# Mutating an antibody Fv against a Malassezia RlpA-like protein

The target was an RlpA-like double-psi beta-barrel domain-containing protein from Malassezia, and the sequence used may be just one domain of it.

Target: MRATFFTTVLVTLASAVLAAPTNSASMEKRGNGGRVTYYSGYMMANPACGGVAPNDDDMVAAVRSDSQFKCGDDVTLWNGDKSVTVKIVDHCESCTFGEWFDISKSAFSKLGALELGIINDIAYWNWSKH

Starting Fv: VH: QVQLQESGPGLVKPSETLSLTCTVSGGPILGIHIAWTWIRQSPGKGLEWIGHIENDGSTYYNPSLKSRLTISIDTSKTQFSLKLSSVTAADTAIYYCVRATFGLGFDIWGQGTMVTVSS VL: DIQMTQSPSSLSASVGDRVTITCQASQDISNLLNWYQQKPGKAPKLLIYDASILHTGVPSRFSGSGSGTDFTFTISSLQPEDIATYFCQHGRIFNAAFGGGTKVEIK

Backbone model:
Amino acid sequence: MRATFFTTVLVTLASAVLAAPTNSASMEKRGNGGRVTYYSGYMMANPACGGVAPNDDDMVAAVRSDSQFKCGDDVTLWNGDKSVTVKIVDHCESCTFGEWFDISKSAFSKLGALELGIINDIAYWNWSKH
Amino acid sequence: QVQLQESGPGLVKPSETLSLTCTVSGGPILGIHIAWTWIRQSPGKGLEWIGHIENDGSTYYNPSLKSRLTISIDTSKTQFSLKLSSVTAADTAIYYCVRATFGLGFDIWGQGTMVTVSS
Amino acid sequence: DIQMTQSPSSLSASVGDRVTITCQASQDISNLLNWYQQKPGKAPKLLIYDASILHTGVPSRFSGSGSGTDFTFTISSLQPEDIATYFCQHGRIFNAAFGGGTKVEIK
């Protein structure tokens, strides 16, 4: 099995090349045109995926329950050259536009100012096994 | 069936503080993706966003009003409020309390209350 | 910040006519553009969000289009109950910007 590298200027596959042989994972682009908003505080108290409730400093996300991304998935989000990796920990049933990530305030701040409220045209990637 | 209702004095003297309360009924005041918002409407400026408060207590204000503005929430009374200090005739408007839902917009409005600033 | 320029400021049309209103943003706002209807003496009511998506319960004669800076709102067949002022709004809930409104009347 051959790992396929996507050339991403910002994901310096910091030399992931070493591994190869390989029951390995690779990062794959899952789409463009995603939307990002944020959630915080009280709304994080009862994560749908269970476990310890996150706080505003944790790099976490909520998605619709019918999303391609499931509990525990790590997803890397891109706004132009800015990126953040978030873990899916919760559901967001109001997130009805396409692929929509409702992320912690700290994660959102890696992509843009909080006063934007919404960022469109997000690219999203995750790791997959071969 | 969430409903919003403004209350407060309809007449305020110049230099005094405008104080309004919005009562939220038919649903929780602590909701996911909700910002409890004040918007005003006047013939001179049309619809103008004043500011909002989020469920974690964070407030965001129109920069032109920020120095005179306080928005607060009382979850035990299911209310949020507006205080605007040092009012002038330019603050005469219909004031609406509004539910903002992230990714949707201003989806629920109160009926509005007329506030006149006059001596 | 962002200014929303709406035109026309008023129009008169007959029942059954197609009505078109335009809105221009001072900067690229992607598809983040909402439309509201305000009937006389009432609060505004959300009709369209994300430029083109009808809010729940809104009749299909209302539609919206556009992205970037130029947006259009259309009533395909004007009805008597559509007498109102229509506003565009930059669909951001922080420091939101509204258009000046378009008053729609029946001839």
């Amino acid at each position: 099995m051959r790992a396929t590298f996507f050339t991403t200027v910002l994901v310096t596959l910091a030399s992931a090349v070493l591994a190869a042989p390989t029951n390995s994972a690779s990062m794959e682009k899952r789409g463009n045109g995603g939307r990002v908003t944020y959630y915080s505080g009280y709304m994080m108290a009862n994560p749908a995926c269970g476990g310890v409730a996150p706080n505003d400093d944790d790099m976490v996300a909520a998605v619709r329950s019918d999303s391609q991304f499931k509990c525990g998935d790590d997803v890397t989000l891109w706004n132009g050259d800015k990126s953040v990796t978030v873990k899916i920990v919760d559901h967001c049933e109001s997130c009805t536009f396409g692929e929509w990530f409702d992320i912690s305030k700290s994660a959102f701040s890696k992509l843009g100012a909080l006063e934007l409220g919404i960022i469109n045209d997000i690219a999203y990637w995750n790791w997959s096994k071969h | 069936q969430v409903q919003l209702q403004e209350s407060g004095p309809g007449l305020v003297k110049p230099s005094e503080t405008l104080s309004l309360t919005c009562t939220v009924s038919g649903g929780p005041i602590l909701g996911i993706h909700i910002a409890w918002t004040w918007i005003r409407q006047s013939p001179g400026k049309g619809l103008e966003w004043i500011g909002h408060i989020e469920n974690d207590g964070s407030t965001y204000y129109n920069p032109s009003l920020k120095s005179r503005l306080t928005i607060s929430i009382d979850t035990s009374k299911t209310q949020f409020s507006l205080k605007l200090s040092s009012v002038t005739a330019a603050d005469t408007a219909i004031y609406y309390c509004v539910r903002a839902t992230f990714g949707l917009g201003f989806d629920i409005w109160g009926q509005g209350t007329m506030v006149t600033v006059s001596s | 910040d962002i200014q929303m320029t709406q035109s026309p400021s008023s129009l008169s049309a007959s029942v059954g006519d197609r009505v078109t209103i335009t809105c221009q943003a001072s900067q690229d706002i992607s598809n983040l553009l909402n439309w509201y209807q305000q009937k006389p003496g009432k609060a505004p009511k959300l009709l369209i969000y994300d430029a083109s998506i009808l809010h729940t319960g809104v009749p299909s004669r209302f539609s919206g289009s556009g992205s970037g800076t130029d947006f259009t709102f259309t009533i395909s067949s004007l009805q008597p109950e559509d007498i109102a002022t229509y506003f565009c709004q930059h669909g951001r809930i922080f420091n939101a910007a509204f258009g000046g409104g378009t008053k729609v009347e029946i001839k």

The site combined strand residues such as Arg35, Tyr38 and Trp100 with nearby loops and helices bearing Tyr42, Lys105 and Glu115. Binder residues are marked VH or VL and numbered sequentially along each chain, not by an antibody scheme; unmarked residues are the target's.

All structures and binding effects here were computed, and none was measured. Each trial was compared with the reference, meaning the best design up to then.

## Trial 1: VL 93

Leucine went in place of VL Ile93, a CDR-L3 residue with no steady target contact. In the prediction, this appeared to improve binding greatly, and the variant became the reference.

The leucine lay against Leu116 and Gly117, and its backbone hydrogen-bonded to that of Glu115. Moving the side-chain branch away from the backbone may have let the loop settle closer. The pose also shifted: VH His33 reached Thr37 and Trp100, while VL lost contacts with Arg35, Ile118 and Asn120.

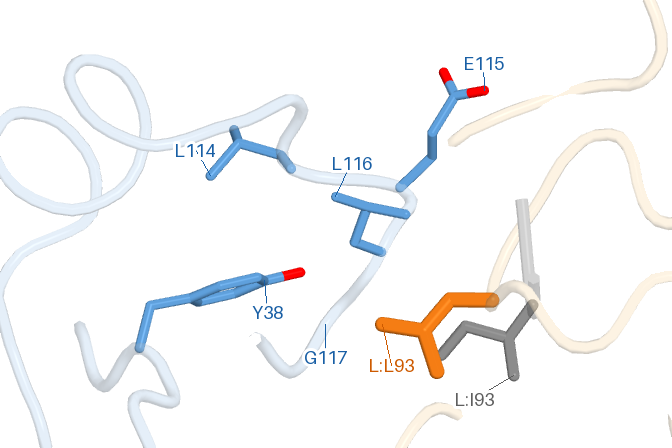
Leucine (orange) in place of VL Ile93 (gray, old binder laid onto the new pose), with target Tyr38 and Leu114 to Gly117 in blue. Each close-up shows one of several predicted models, with close polar atoms joined by dashes; the text goes by what most predictions agree on, which may be fewer bonds.

## Trial 2: VH 55

Aspartate went in place of VH Asn55, which rested on Tyr42 from CDR-H2. Swapping it in was predicted to leave a much weaker binder, and the reference stayed.

No reliable pose emerged. Extra charge between VH Glu54 and VH Asp56 may have been awkward in this particular background.

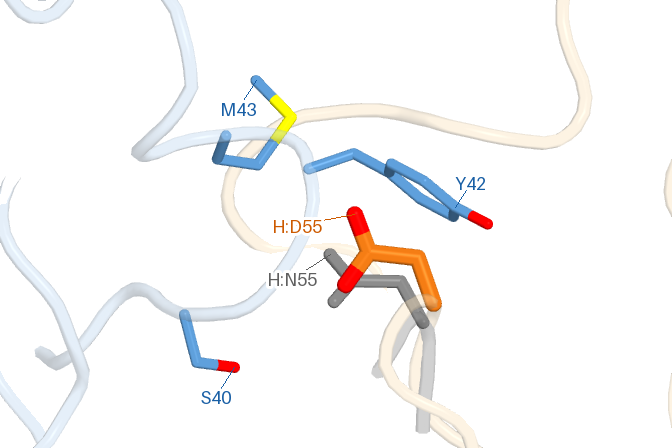
Aspartate in place of VH Asn55, with target Ser40, Tyr42 and Met43.

## Trial 3: VH 34

Threonine went in place of VH Ile34 in CDR-H1, which had no lasting contact with the target. The computed effect on binding was strongly unfavorable, so it was set aside.

The complex could not be modelled confidently, and the contacts offered no explanation.

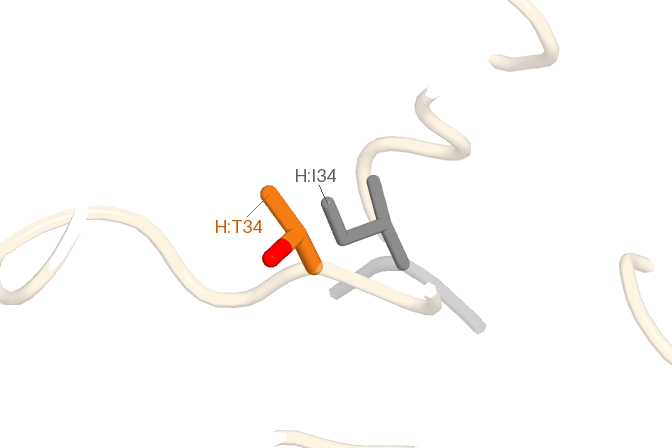
Threonine in place of VH Ile34, with no target residue near enough to draw.

## Trial 4: VL 32, 92 and 94

This trial put serine in place of VL Leu32, lysine in place of VL Arg92 and valine in place of VL Phe94. The leucine grazed Leu116, the arginine formed a salt bridge with Glu115, and the phenylalanine lay against Leu114 and Glu115. Afterwards, the binder showed a large loss in predicted affinity, and all three were dropped.

No dependable pose remained. Shrinking two hydrophobic side chains plausibly cost packing, but no single mutation could be blamed.

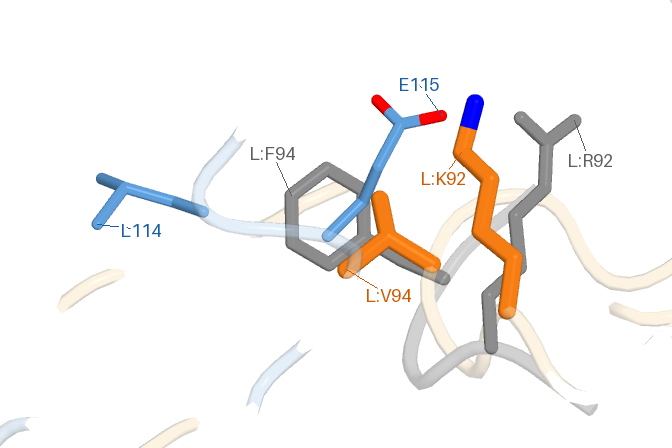
Valine in place of VL Phe94 and lysine in place of VL Arg92, laid onto the earlier pose, with target Leu114 and Glu115.

## Trial 5: VH 34, VH 103 and VL 53

Threonine went in place of VH Ile34, leucine in place of VH Gly103 and asparagine in place of VL Ile53. Only the glycine, in CDR-H3, touched the target, brushing Ile118. Together they appeared to improve modelled binding, and all three entered the reference.

The new leucine packed against Trp100, while the other two still made no steady contact. The pose shifted, bringing VH Phe102 onto Thr37 and Ile118 and moving VH His33 from Thr37 and Trp100 to Tyr38. Covering the tryptophan ring with leucine was a plausible benefit, though it was never tested alone. The threonine that had fared badly by itself was tolerated here.

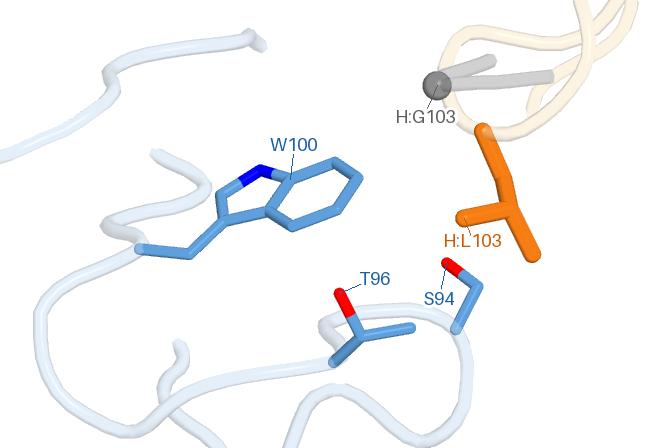
Leucine in place of VH Gly103, old binder laid onto the new pose, with target Ser94, Thr96 and Trp100.

## Trial 6: VH 58

Glutamate went in place of VH Ser58, which hydrogen-bonded to Lys105 from CDR-H2. The swap was expected to leave an about equally good binder, so the reference kept serine.

The glutamate only skimmed Lys105, forming no salt bridge, and VH Leu30 lost its packing on Tyr42. With VH Glu54 and VH Asp56 already paired to that lysine in the starting design, another acid perhaps had little to add.

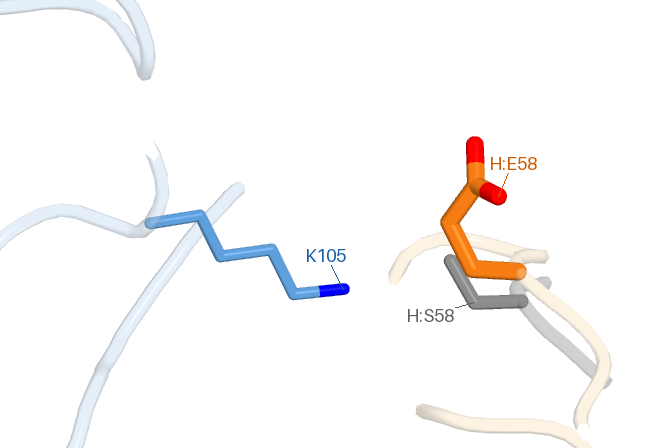
Glutamate in place of VH Ser58, with target Lys105.

## Trial 7: VH 55 and 57

Aspartate went in place of VH Asn55, now only lightly touching Tyr42 and Met43, and leucine in place of VH Gly57, which had no steady contact. The predicted effect on binding was favorable, and this became the reference.

Neither new residue gained contacts. Elsewhere, VH Tyr60 hydrogen-bonded to Lys105, VH Asp56 settled against Ser40, and VH His33 traded packing on Tyr38 for a hydrogen bond to its backbone. VL Arg92 left Ile118 and the like-charged Arg35. The pair may have reshaped CDR-H2, and the contrast with trial 2 suggested that the aspartate's effect depended on context.

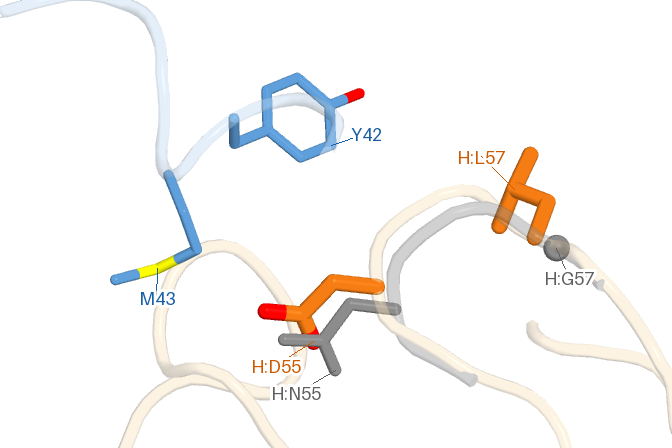
Aspartate in place of VH Asn55 and leucine in place of VH Gly57, with target Tyr42 and Met43.

## Trial 8: VH 102

Leucine went in place of VH Phe102, whose ring in CDR-H3 contacted Thr37, Tyr38, Gly117 and Ile118. After this mutation, computed affinity fell far below that of the reference, which was retained.

No convincing pose was found. Leucine probably could not fill the space as the flat ring had.

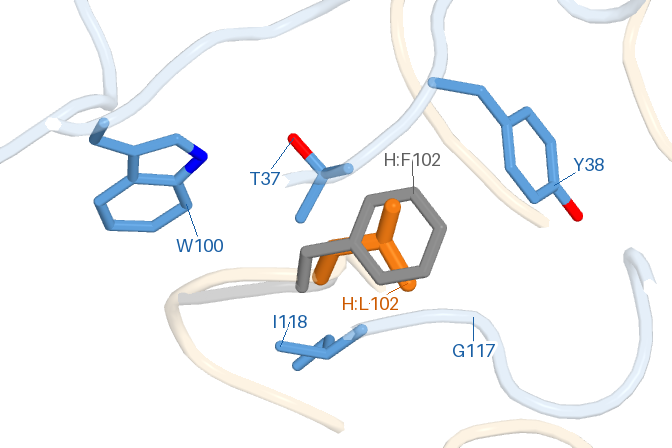
Leucine in place of VH Phe102, with target Thr37, Tyr38, Trp100, Gly117 and Ile118.

## Trial 9: VH 33

Asparagine went in place of VH His33, which hydrogen-bonded to the Tyr38 backbone and leaned on Tyr39 and Met43 from CDR-H1. This appeared to impair predicted binding severely, and histidine stayed.

The binder's placement became uncertain. Asparagine can also hydrogen-bond, so the ring's reach and packing likely mattered.

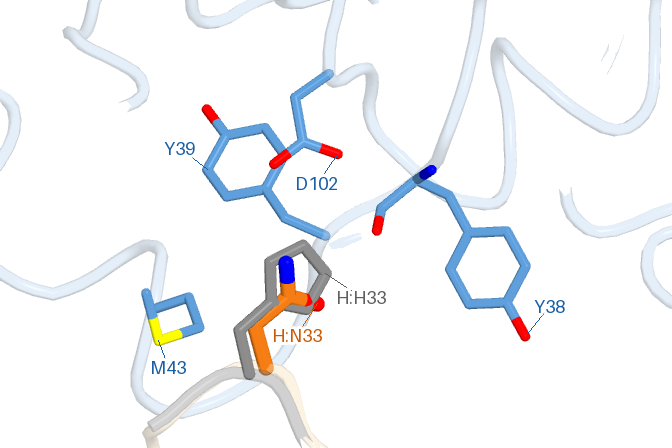
Asparagine in place of VH His33, laid onto the earlier pose, with target Tyr38, Tyr39, Met43 and Asp102.

## Trial 10: VH 30, 32 and 56

This trial put tryptophan in place of VH Leu30, threonine in place of VH Ile32 and glutamine in place of VH Asp56. The leucine rested on Tyr42 and the isoleucine grazed Met43. The aspartate hydrogen-bonded to Ser40 and paired with Lys105, despite sitting near the target's own Asp56. Swapping in all three left a far weaker binder in the model, and none was kept.

There was no trustworthy pose. Losing the salt bridge or crowding Tyr42 could each have contributed.

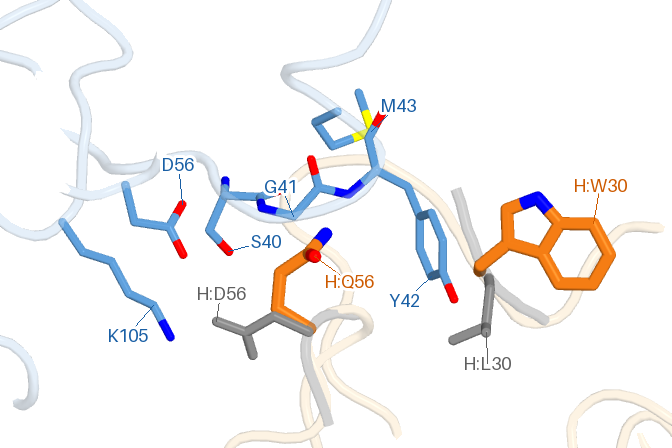
Glutamine in place of VH Asp56 and tryptophan in place of VH Leu30, laid onto the earlier pose, with target Ser40 to Met43, Asp56 and Lys105.

## Trial 11: VL 32

Tryptophan went in place of VL Leu32, which sat against Ile118 from CDR-L1. Its computed effect on binding was very unfavorable, and the reference stood.

The model settled on no clear pose. The indole may have been too bulky for a spot that suited leucine.

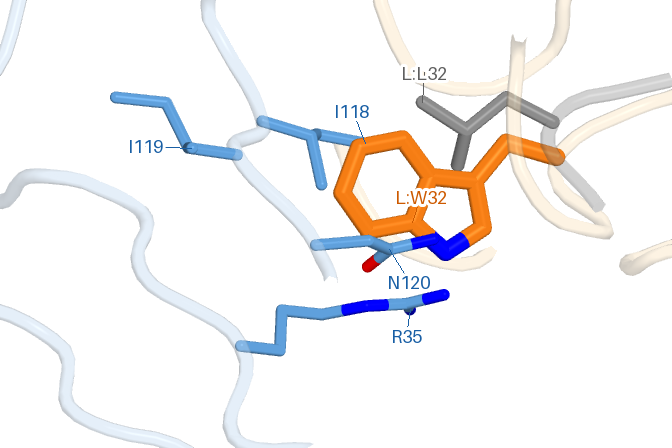
Tryptophan in place of VL Leu32, laid onto the earlier pose, with target Arg35 and Ile118 to Asn120.

## Trial 12: VL 32

Glutamate went in place of the same VL Leu32, the partner of Ile118. The binder then showed a steep loss in predicted affinity, so leucine remained.

Again no reliable pose emerged. A carboxylate was presumably a poor match for isoleucine, even with Arg35 nearby.

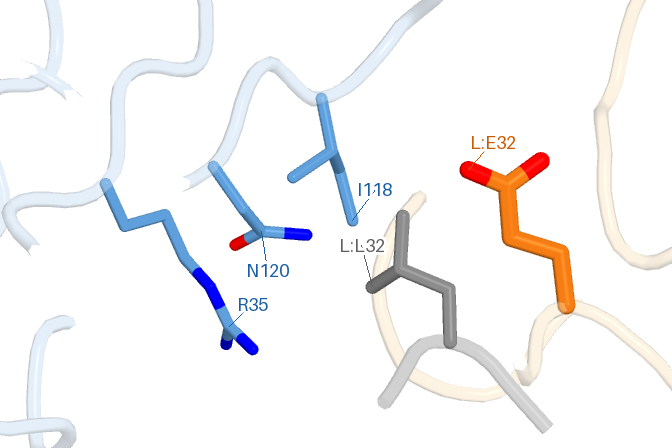
Glutamate in place of VL Leu32, with target Arg35, Ile118 and Asn120.

## Trial 13: VH 30, VH 58 and VL 32

Asparagine went in place of VH Leu30, phenylalanine in place of VH Ser58 and serine in place of VL Leu32. The old residues contacted Tyr42, Lys105 and Ile118, respectively. The set appeared to impair modelled binding greatly and was discarded.

The pose could not be established. Hydrophobic packing and the serine's hydrogen bond were put at risk together, so the cause stayed unresolved.

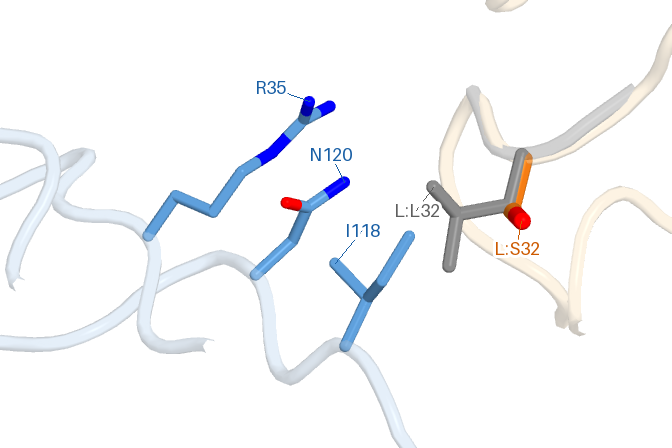
Serine in place of VL Leu32, laid onto the earlier pose, with target Arg35, Ile118 and Asn120.

## Trial 14: VH 102

Tyrosine went in place of VH Phe102, which nestled among Thr37, Tyr38, Gly117 and Ile118. The swap was predicted to leave a much weaker binder, and phenylalanine stayed.

No credible pose resulted. Taken with trial 8, this suggested a snug site that needed the ring but could not accommodate a hydroxyl.

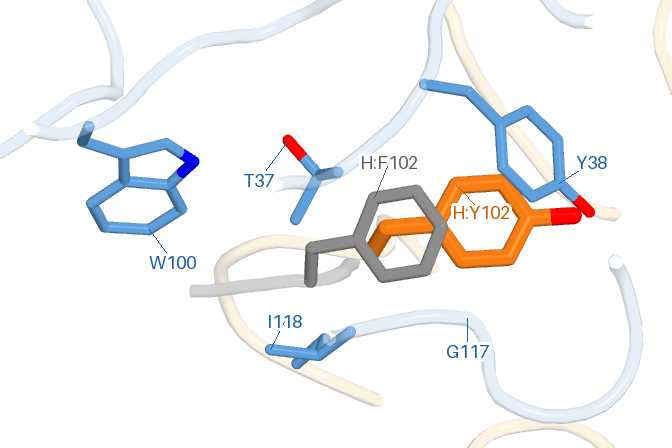
Tyrosine in place of VH Phe102, with target Thr37, Tyr38, Trp100, Gly117 and Ile118.

## The best design and what the predictions favored

The best design came from trial 7, carrying VH Thr34, Asp55, Leu57 and Leu103, plus VL Asn53 and Leu93. It was predicted to bind far better than the start, though its interface was modelled with only moderate confidence.

Final Fv: VH: QVQLQESGPGLVKPSETLSLTCTVSGGPILGIHTAWTWIRQSPGKGLEWIGHIEDDLSTYYNPSLKSRLTISIDTSKTQFSLKLSSVTAADTAIYYCVRATFLLGFDIWGQGTMVTVSS VL: DIQMTQSPSSLSASVGDRVTITCQASQDISNLLNWYQQKPGKAPKLLIYDASNLHTGVPSRFSGSGSGTDFTFTISSLQPEDIATYFCQHGRLFNAAFGGGTKVEIK

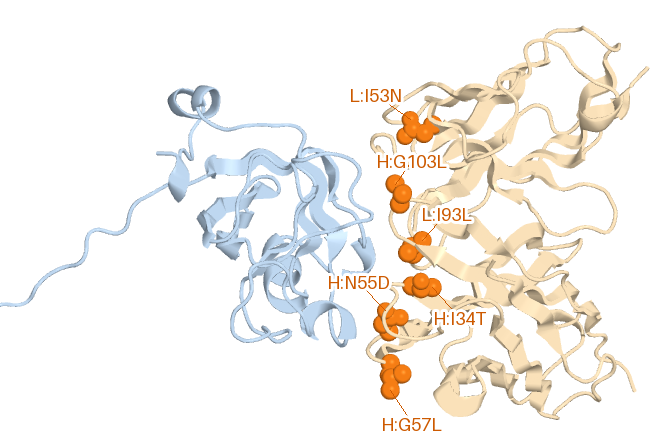
The final complex, target pale blue and binder pale orange, with side chains that differ from the start as orange spheres.

The predictions favored closely fitted packing around Tyr38 and Ile118: phenylalanine at VH 102, histidine at VH 33 and leucine at VL 32. Leucine at VL 93 gave the only gain traceable to one mutation, although it had no notable contact in the final pose. With less direct evidence, they favored VH Leu103 on Thr96 and Trp100, VH Leu30 on Tyr42, and VL Phe94 on Tyr38, Glu115 and Gly117.

Among polar contacts, the preferred model met Lys105 with acids at VH 54 and 56 and hydroxyls at VH 58 and 60. VL Asp50 paired with Arg35, and VL Ser30 and Asn31 hydrogen-bonded to Asn120.

The predictions argued against leucine or tyrosine at VH 102, asparagine at VH 33, and bulk or negative charge at VL 32, while an extra acid at VH 58 added nothing. VH Thr34 and VH Asp55 were disfavored as single mutations and advanced only in combination with others.